# A nanobody against a DUF5071 domain, side chain by side chain

The target was a DUF5071 domain-containing protein from Bacteroidota.

Target sequence: MQPQLPKHKGDLEAIADLKNYSYEQVKPIVPELLTWLQDLNWPVAGPIALYLQSIAKHITDDIIAILRGQDEVWKYWLVLVFGTNATAPIDPKLLAEFKRIATQPTKAEIAEETQELALEVIKKTKT

Starting nanobody, numbered sequentially along the chain like the target: QVQLQESGGGLVQPGGSLRLSCAASGTIFNLNYMGWYRQAPGKERELVASIYGDGSTYYAESVEGRFTISRDNVKNTLYLQMNSLKPEDTAMYYCRDRISRSWGQGTQVTVSS

Every structure and every effect on binding here came from a prediction model, so they are presumably fair guesses, but none was measured.

## The aromatic patch and CDR3

We began with p.Tyr33Met + p.Tyr52Asp + p.Tyr58Asn, which ranked far lower than the starting design. The binder's Tyr33, in CDR1, had rested against target Leu40, Leu80 and Asn85. In CDR2, Tyr52 had lain against target Thr84, Asn85 and Lys124 and hydrogen-bonded to Glu120, while Tyr58 had covered Glu120 and Lys123. With all three rings gone, the model could not place the nanobody reliably. Lost surface and a new acid near Glu120 were both plausible causes.

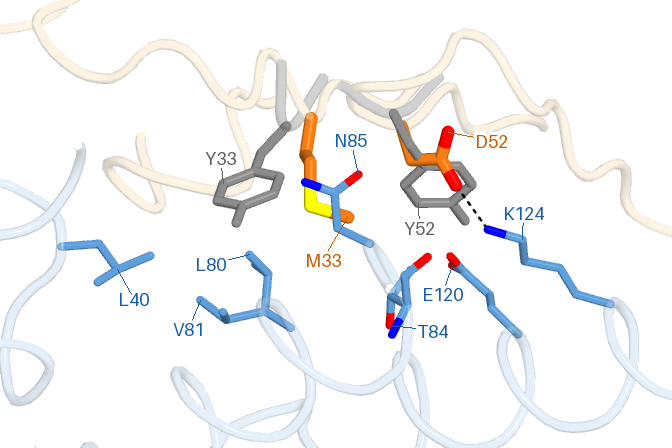
The binder's p.Tyr33Met + p.Tyr52Asp near target Leu40, Leu80, Asn85 and Glu120, with old side chains in gray, new ones in orange and target residues in blue. In every panel, a dashed line is a polar contact in that particular model; the text goes by what most predictions agree on, which may be fewer bonds.

Next came p.Ile99Glu, in CDR3, and its predicted effect was strongly negative. The isoleucine had nestled against target Leu40, Asn41 and Trp77, with a backbone hydrogen bond to Asn41. No dependable binding arrangement emerged for the glutamate, probably because a charge gives up favorable contact with water when it enters such a greasy site.

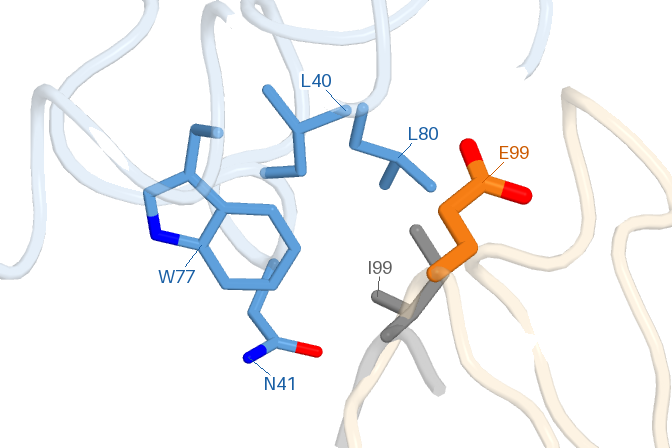
The p.Ile99Glu mutation beside target Leu40, Asn41 and Trp77.

One residue earlier, p.Arg98Glu was predicted to impair binding severely. The arginine had formed salt bridges with target Glu116 and Glu120. Reversing its charge presumably turned attraction into repulsion, and the complex became too uncertain to read.

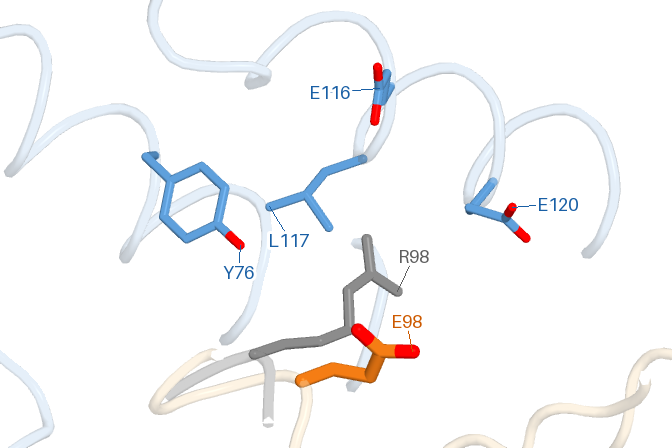
The p.Arg98Glu mutation with target Glu116 and Glu120.

The variant p.Tyr52Trp + p.Tyr58Asp + p.Arg98Lys scored far below the starting design. The binder's Trp52 kept a hydrogen bond to target Glu120 but no longer lay against Asn85 or Lys124. Asp58 paired with target Lys123 while giving up contact with Glu120. Lys98 gained a backbone bond to target Tyr76, yet bridged only Glu120. At target Lys124, a salt bridge from Asp54 replaced a hydrogen bond from Ser56. New ion pairs apparently could not make up for the losses.

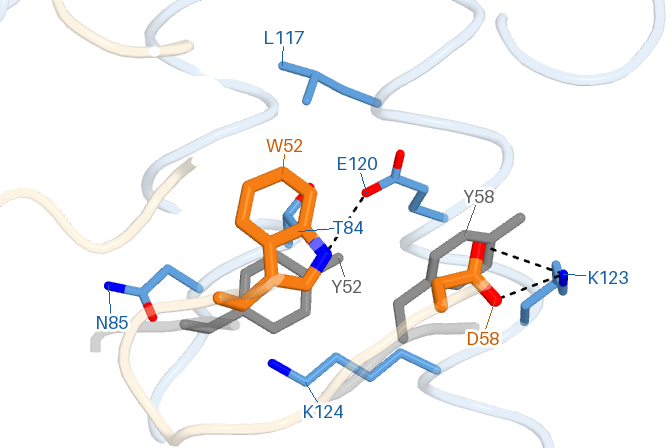
The p.Tyr52Trp + p.Tyr58Asp mutations among target Thr84, Glu120, Lys123 and Lys124.

## Around target Thr84 and Asn85

We then came to p.Tyr33Asn + p.Gly55Asp + p.Ile99Val, which ranked higher than the starting design and became the current lead. The binder's Asn33 let go of target Leu40, stayed against Leu80 and made hydrogen bonds to Thr84 and Asn85. A small amide can both donate and accept such bonds, which may have suited this polar spot. Val99 kept its contact with target Leu40 and its backbone bond to Asn41, while Asp55, like the glycine before it, had no lasting partner. The binder's Ser50 also gained a hydrogen bond to target Glu120. All three mutations were carried forward, though their separate contributions were unknown.

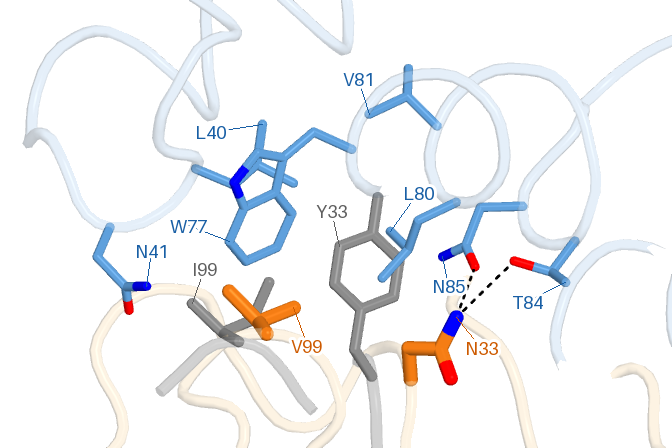
The p.Tyr33Asn + p.Ile99Val mutations near target Leu40, Leu80, Thr84 and Asn85.

On that background, p.Asn32Ser + p.Ser56Gln + p.Arg101Val was expected to hurt badly. The binder's Asn32 had bonded through its backbone to target Asn85, and Ser56 had hydrogen-bonded to Lys124. Arg101, in CDR3, had lain along target Tyr76 and Trp77 and held Glu112 by both a salt bridge and a bond to its backbone. The variant found no convincing placement. Valine has neither arginine's reach nor its charge, making it a reasonable but unproven suspect.

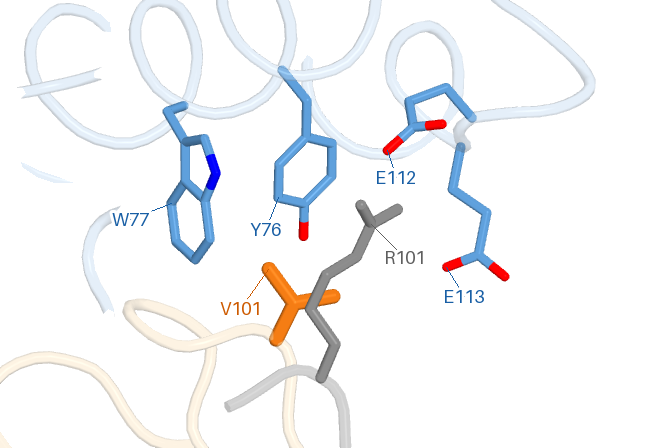
The p.Arg101Val mutation beside target Tyr76, Trp77 and Glu112.

With p.Asn33Pro + p.Tyr58Trp + p.Arg101Asn, the predicted effect was strongly negative, and the binder's position was unresolved. Proline could not supply the side-chain hydrogen bonds to target Thr84 and Asn85, and it restricts the backbone. Asparagine could not form a salt bridge with target Glu112, and tryptophan added bulk where tyrosine had met Glu120 and Lys123. Any of these might have mattered.

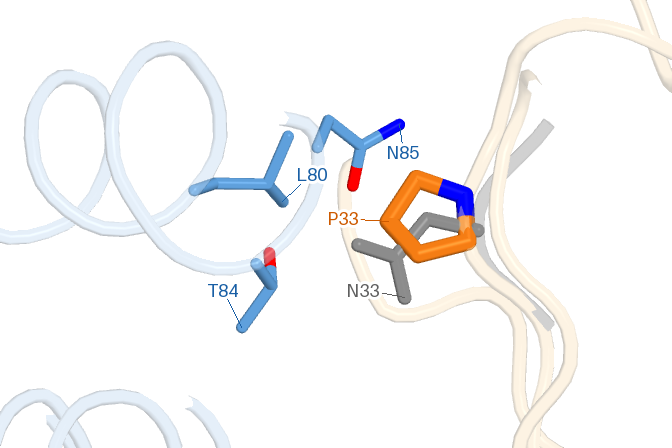
The p.Asn33Pro mutation, laid onto the earlier design's pose, with target Leu80, Thr84 and Asn85.

The combination p.Asn33Tyr + p.Tyr52Leu + p.Asp54Glu ranked far lower than the current lead, with no trustworthy model of the complex. Tyrosine at binder position 33 had been workable at the start, although restoring it removed the amide that bonded to target Thr84 and Asn85. Leu52 lacked a hydroxyl for target Glu120, and the binder's Asp54 had only grazed Ala86 and Lys124. The three effects could not be separated here.

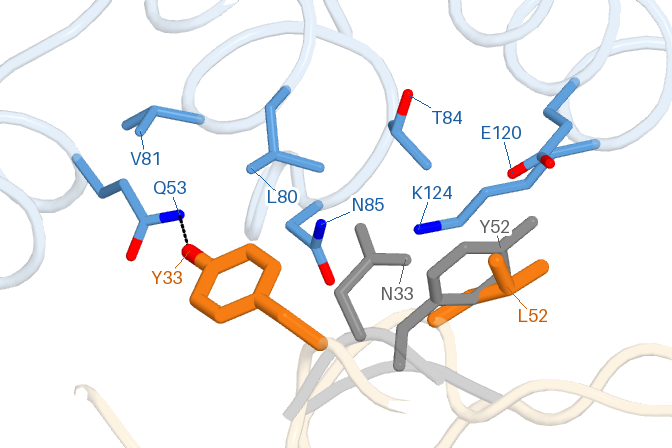
The p.Asn33Tyr + p.Tyr52Leu mutations among target Leu80, Thr84, Asn85 and Glu120.

## The CDR1 and CDR2 edges

Then p.Ile28Gln + p.Phe29Leu + p.Ser56Leu scored well below the current lead, a large drop. In CDR1, Ile28 had brushed target Asn41 and Phe29 had rested on Gly46, but neither replacement held a steady contact. Leu56 leaned on target Lys126 in place of the serine's hydrogen bond to Lys124. The binder also lost the bonds from Asn32 to target Asn85 and from Asn33 to Thr84, suggesting that changes at the rim had disturbed the center.

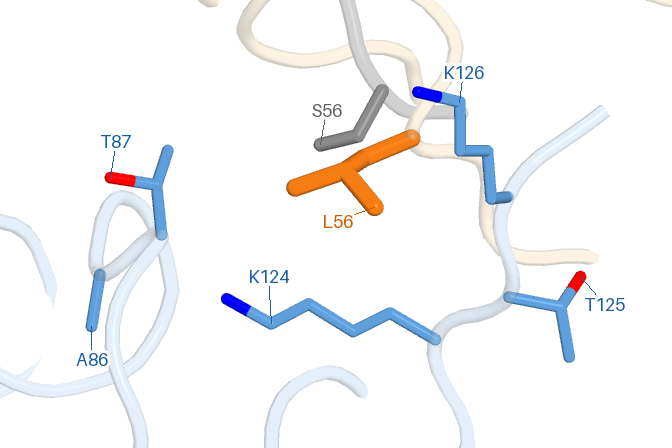
The p.Ser56Leu mutation near target Lys124 and Lys126.

For p.Tyr52Arg + p.Tyr58Asp + p.Arg101Gly, the prediction was greatly impaired binding, and no clear docking was found. Both CDR2 rings had helped cover the target helix carrying Glu120, Lys123 and Lys124, and the new charges may have been poor substitutes. Glycine, meanwhile, left no side chain to meet target Tyr76, Trp77 or Glu112.

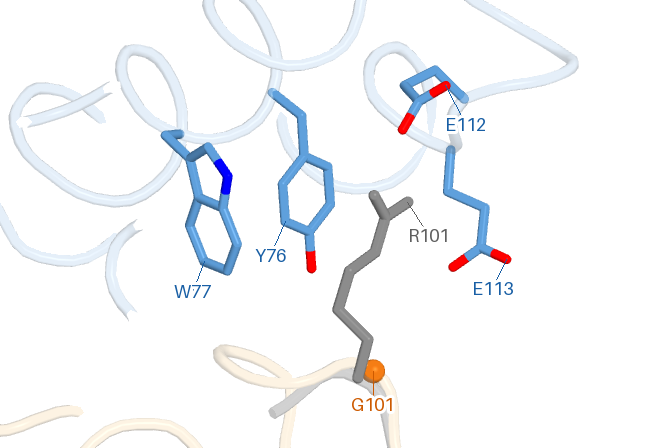
The p.Arg101Gly mutation, laid onto the earlier design's pose, with target Tyr76, Trp77 and Glu112.

The variant p.Phe29Thr + p.Asn33Arg + p.Arg98Asn was expected to hurt a great deal. It removed the ring on target Gly46, put a long, charged side chain where a compact amide had met Leu80, Thr84 and Asn85, and took away the charge facing Glu120. Crowding and the lost salt bridge were possible explanations, but the model offered no reliable complex to check.

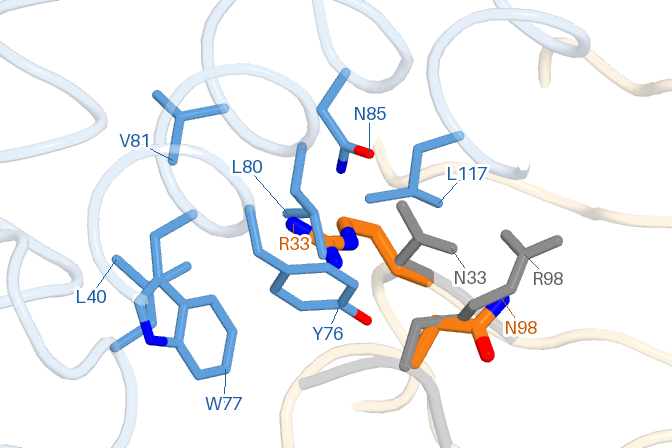
The p.Asn33Arg + p.Arg98Asn mutations, laid onto the earlier design's pose, near target Tyr76, Leu80 and Asn85.

On its own, p.Asp54Glu ranked far lower than the current lead. The aspartate's light touch on target Ala86 and Lys124 gave way to no stable contact, and the whole binder shifted. Its framework Tyr37 gained a hydrogen bond to target Glu113, but Asn32 lost its bond to Asn85, Asn33 left Leu80, and Tyr52 lost its bond to Glu120. The local contacts did not explain why one extra methylene did so much. This mutation might also have accounted for the drop in the earlier triple containing it.

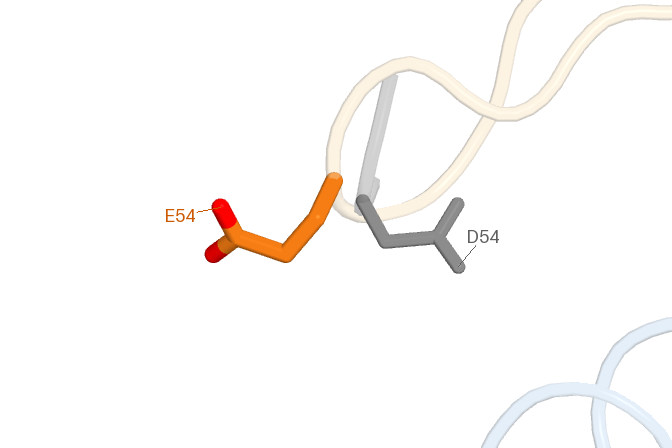
The p.Asp54Glu mutation, with the old binder laid onto the new pose and no target residue close enough to be drawn.

Taken alone, p.Asn32Ser was predicted to improve binding, and it became the current lead. The backbone bond to target Asn85 remained, and the neighboring binder residue Leu31 gained contact with target Leu50. Perhaps the smaller side chain let CDR1 settle differently. The outcome also pointed toward p.Ser56Gln, p.Arg101Val or their combination as the trouble in the earlier variant that included this serine.

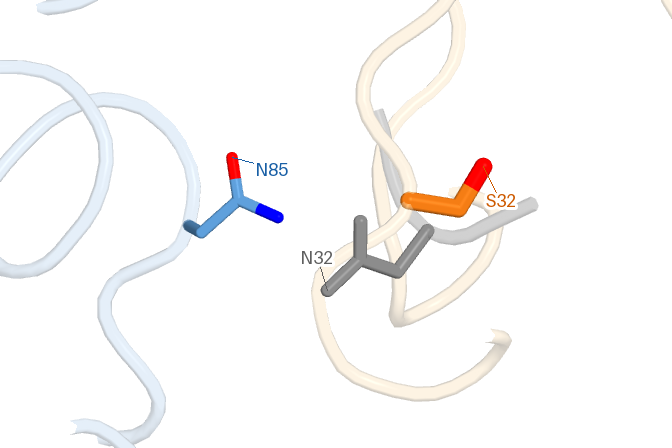
The p.Asn32Ser mutation next to target Asn85.

## Along the Glu120 helix

The variant p.Tyr52Trp + p.Tyr58Leu + p.Ser100Met scored below the current lead. The binder's Trp52 covered target Thr84, Glu120 and Lys124 but lacked the tyrosine's hydrogen bond to Glu120. Leu58 preserved the contacts with target Glu120 and Lys123, and Met100 pressed on Asn41, which serine had only skimmed. The binder's Asp54 gained a salt bridge to target Lys124, and Val99 reached Leu80 but lost its backbone bond to Asn41. Leu47 and Arg98 came away from target Glu120 and Leu117, respectively. The added bulk seemed a poor trade for those losses.

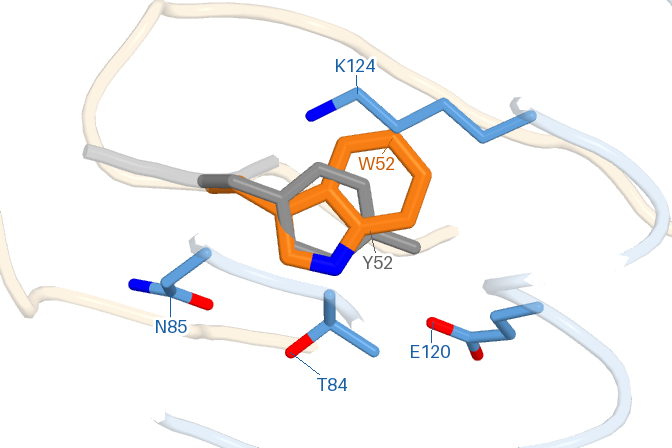
The p.Tyr52Trp mutation among target Thr84, Glu120 and Lys124.

The predicted effect of p.Tyr58Thr + p.Arg98Phe + p.Arg101Lys was negative. The binder's Thr58 hydrogen-bonded to target Glu120, but Phe98 kept only the backbone bond to Tyr76, giving up the salt bridges to Glu116 and Glu120 and the contact with Leu117. Lys101 still paired with target Glu112, yet missed its backbone and Trp77. CDR2 gained bonds to target Asn85 and Lys124, while CDR1 lost contacts with Leu50, Leu80 and Asn85. Arginine's broad, charged tip probably offered more than either CDR3 replacement.

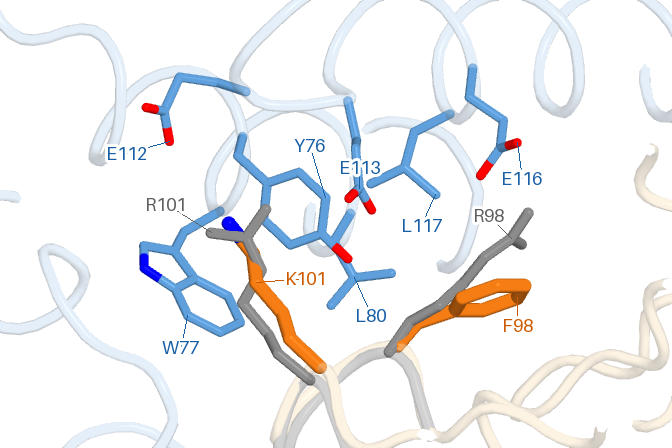
The p.Arg98Phe + p.Arg101Lys mutations near target Tyr76, Trp77, Glu112 and Glu116.

The single mutation p.Ser50Asp, in CDR2, was expected to hurt substantially. The serine had hydrogen-bonded to target Glu120, whereas aspartate set one negative charge close to another. The binder's Ser32 also lost its backbone bond to target Asn85. New bonds from Gly53 to target Asn85 and from Asp54 to Lys124 evidently did not offset the likely repulsion.

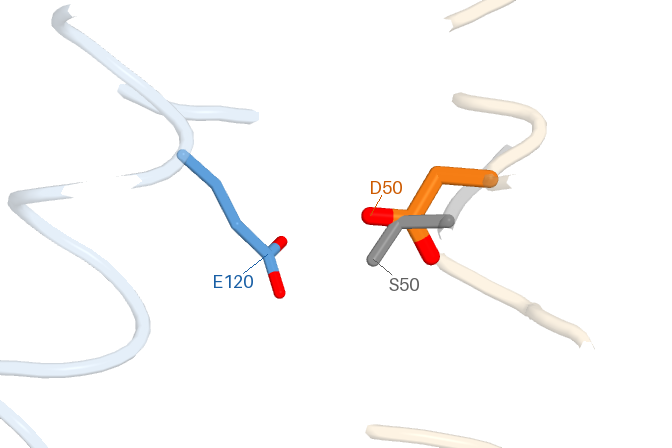
The p.Ser50Asp mutation facing target Glu120.

## Between target Gly46 and Asn85

We next saw p.Asn30Met + p.Leu31Thr + p.Gly53Gln, which ranked higher and became the current lead. The binder's Asn30 had touched only target Leu50, while the flexible, nonpolar methionine spread over Gly46, Pro47 and Leu50. Thr31 gave up the leucine's contacts with target Gly46, Ala49 and Leu50, but kept Leu40 and the backbone bond to Asn85. In CDR2, where glycine had scarcely reached the target, the binder's Gln53 hydrogen-bonded to the target's own Gln53 and held Asn85 through both side chain and backbone.

The binder's Asn33, Tyr52 and Asp54 also gained contacts with target Asn85, Glu120 and Thr87, respectively, although Ser32 lost its bond to Asn85 and Arg98 its bridge to Glu116. Matching a nonpolar chain to a nonpolar patch, and an amide to amides, plausibly explained the gain, but no mutation was isolated.

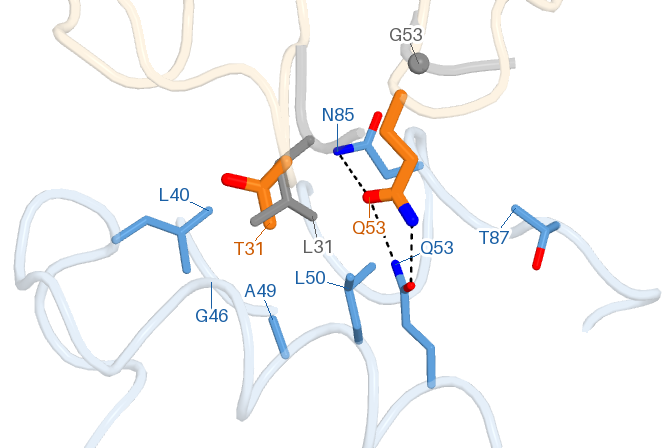
The p.Leu31Thr + p.Gly53Gln mutations among target Leu40, Leu50, Gln53 and Asn85.

The variant p.Thr31Leu + p.Gln53Gly + p.Val99Leu scored below the current lead. The binder's Leu31 returned to target Gly46 and Leu50 as Met30 lost both, suggesting competition for one patch. Glycine surrendered the glutamine's hydrogen bonds. Leu99 kept the backbone bond to target Asn41 but moved from Leu40 and Trp77 to Leu80. Recovered contacts from Ser32, Ser56 and Tyr58 to target Asn85, Lys124 and Glu120 apparently did not compensate.

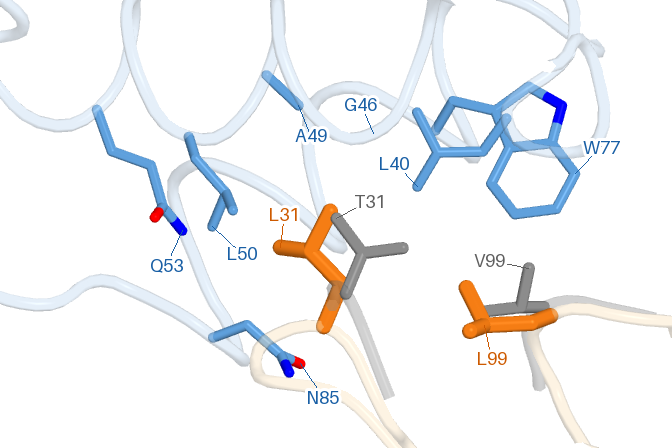
The p.Thr31Leu + p.Val99Leu mutations near target Leu40, Gly46, Leu50 and Trp77.

## The whole interface

The best design overall carried p.Asn30Met + p.Leu31Thr + p.Asn32Ser + p.Tyr33Asn + p.Gly53Gln + p.Gly55Asp + p.Ile99Val. It ranked far higher than the starting nanobody, and its interface was predicted with confidence.

Its sequence: QVQLQESGGGLVQPGGSLRLSCAASGTIFMTSNMGWYRQAPGKERELVASIYQDDSTYYAESVEGRFTISRDNVKNTLYLQMNSLKPEDTAMYYCRDRVSRSWGQGTQVTVSS

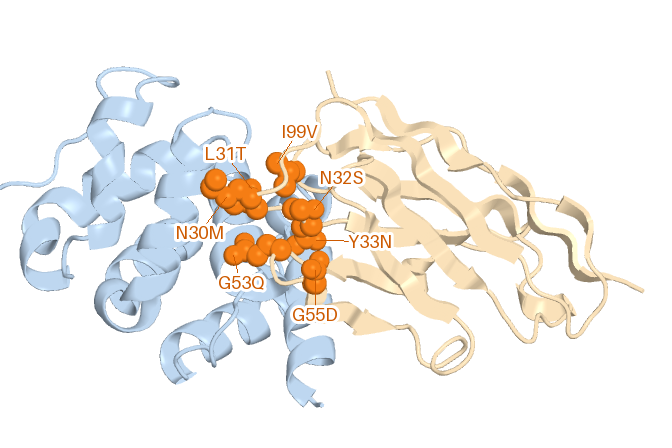
The whole final complex, with the target in pale blue, the binder in pale orange and side chains that differ from the start as orange spheres.

So what did the predictions favor? On the acidic stretch of the target, they favored binder arginines: Arg98 for Glu120 and Arg101 for Glu112, alongside the untested Arg96 at Glu113. Neutral hydrogen-bonding groups completed that face, with the binder's Ser50 and Tyr52 at target Glu120 and Tyr37 at Glu116, while Tyr58 covered Lys123.

Around target Thr84, Asn85 and Gln53, the favored design offered amides at binder positions 33 and 53. It met the target's nonpolar patches with Met30 over Gly46, Pro47 and Leu50, a small Thr31 beside it, and a compact, branched Val99 against Leu40 and Trp77. Serine was preferred to asparagine at binder position 32.

The clearest things to avoid were acids at binder positions 50, 98 and 99, and lengthening Asp54 to glutamate. Every variant that replaced the binder's Tyr52, Tyr58 or Arg101 also ranked lower, though always alongside other mutations, so the predictions favored keeping them.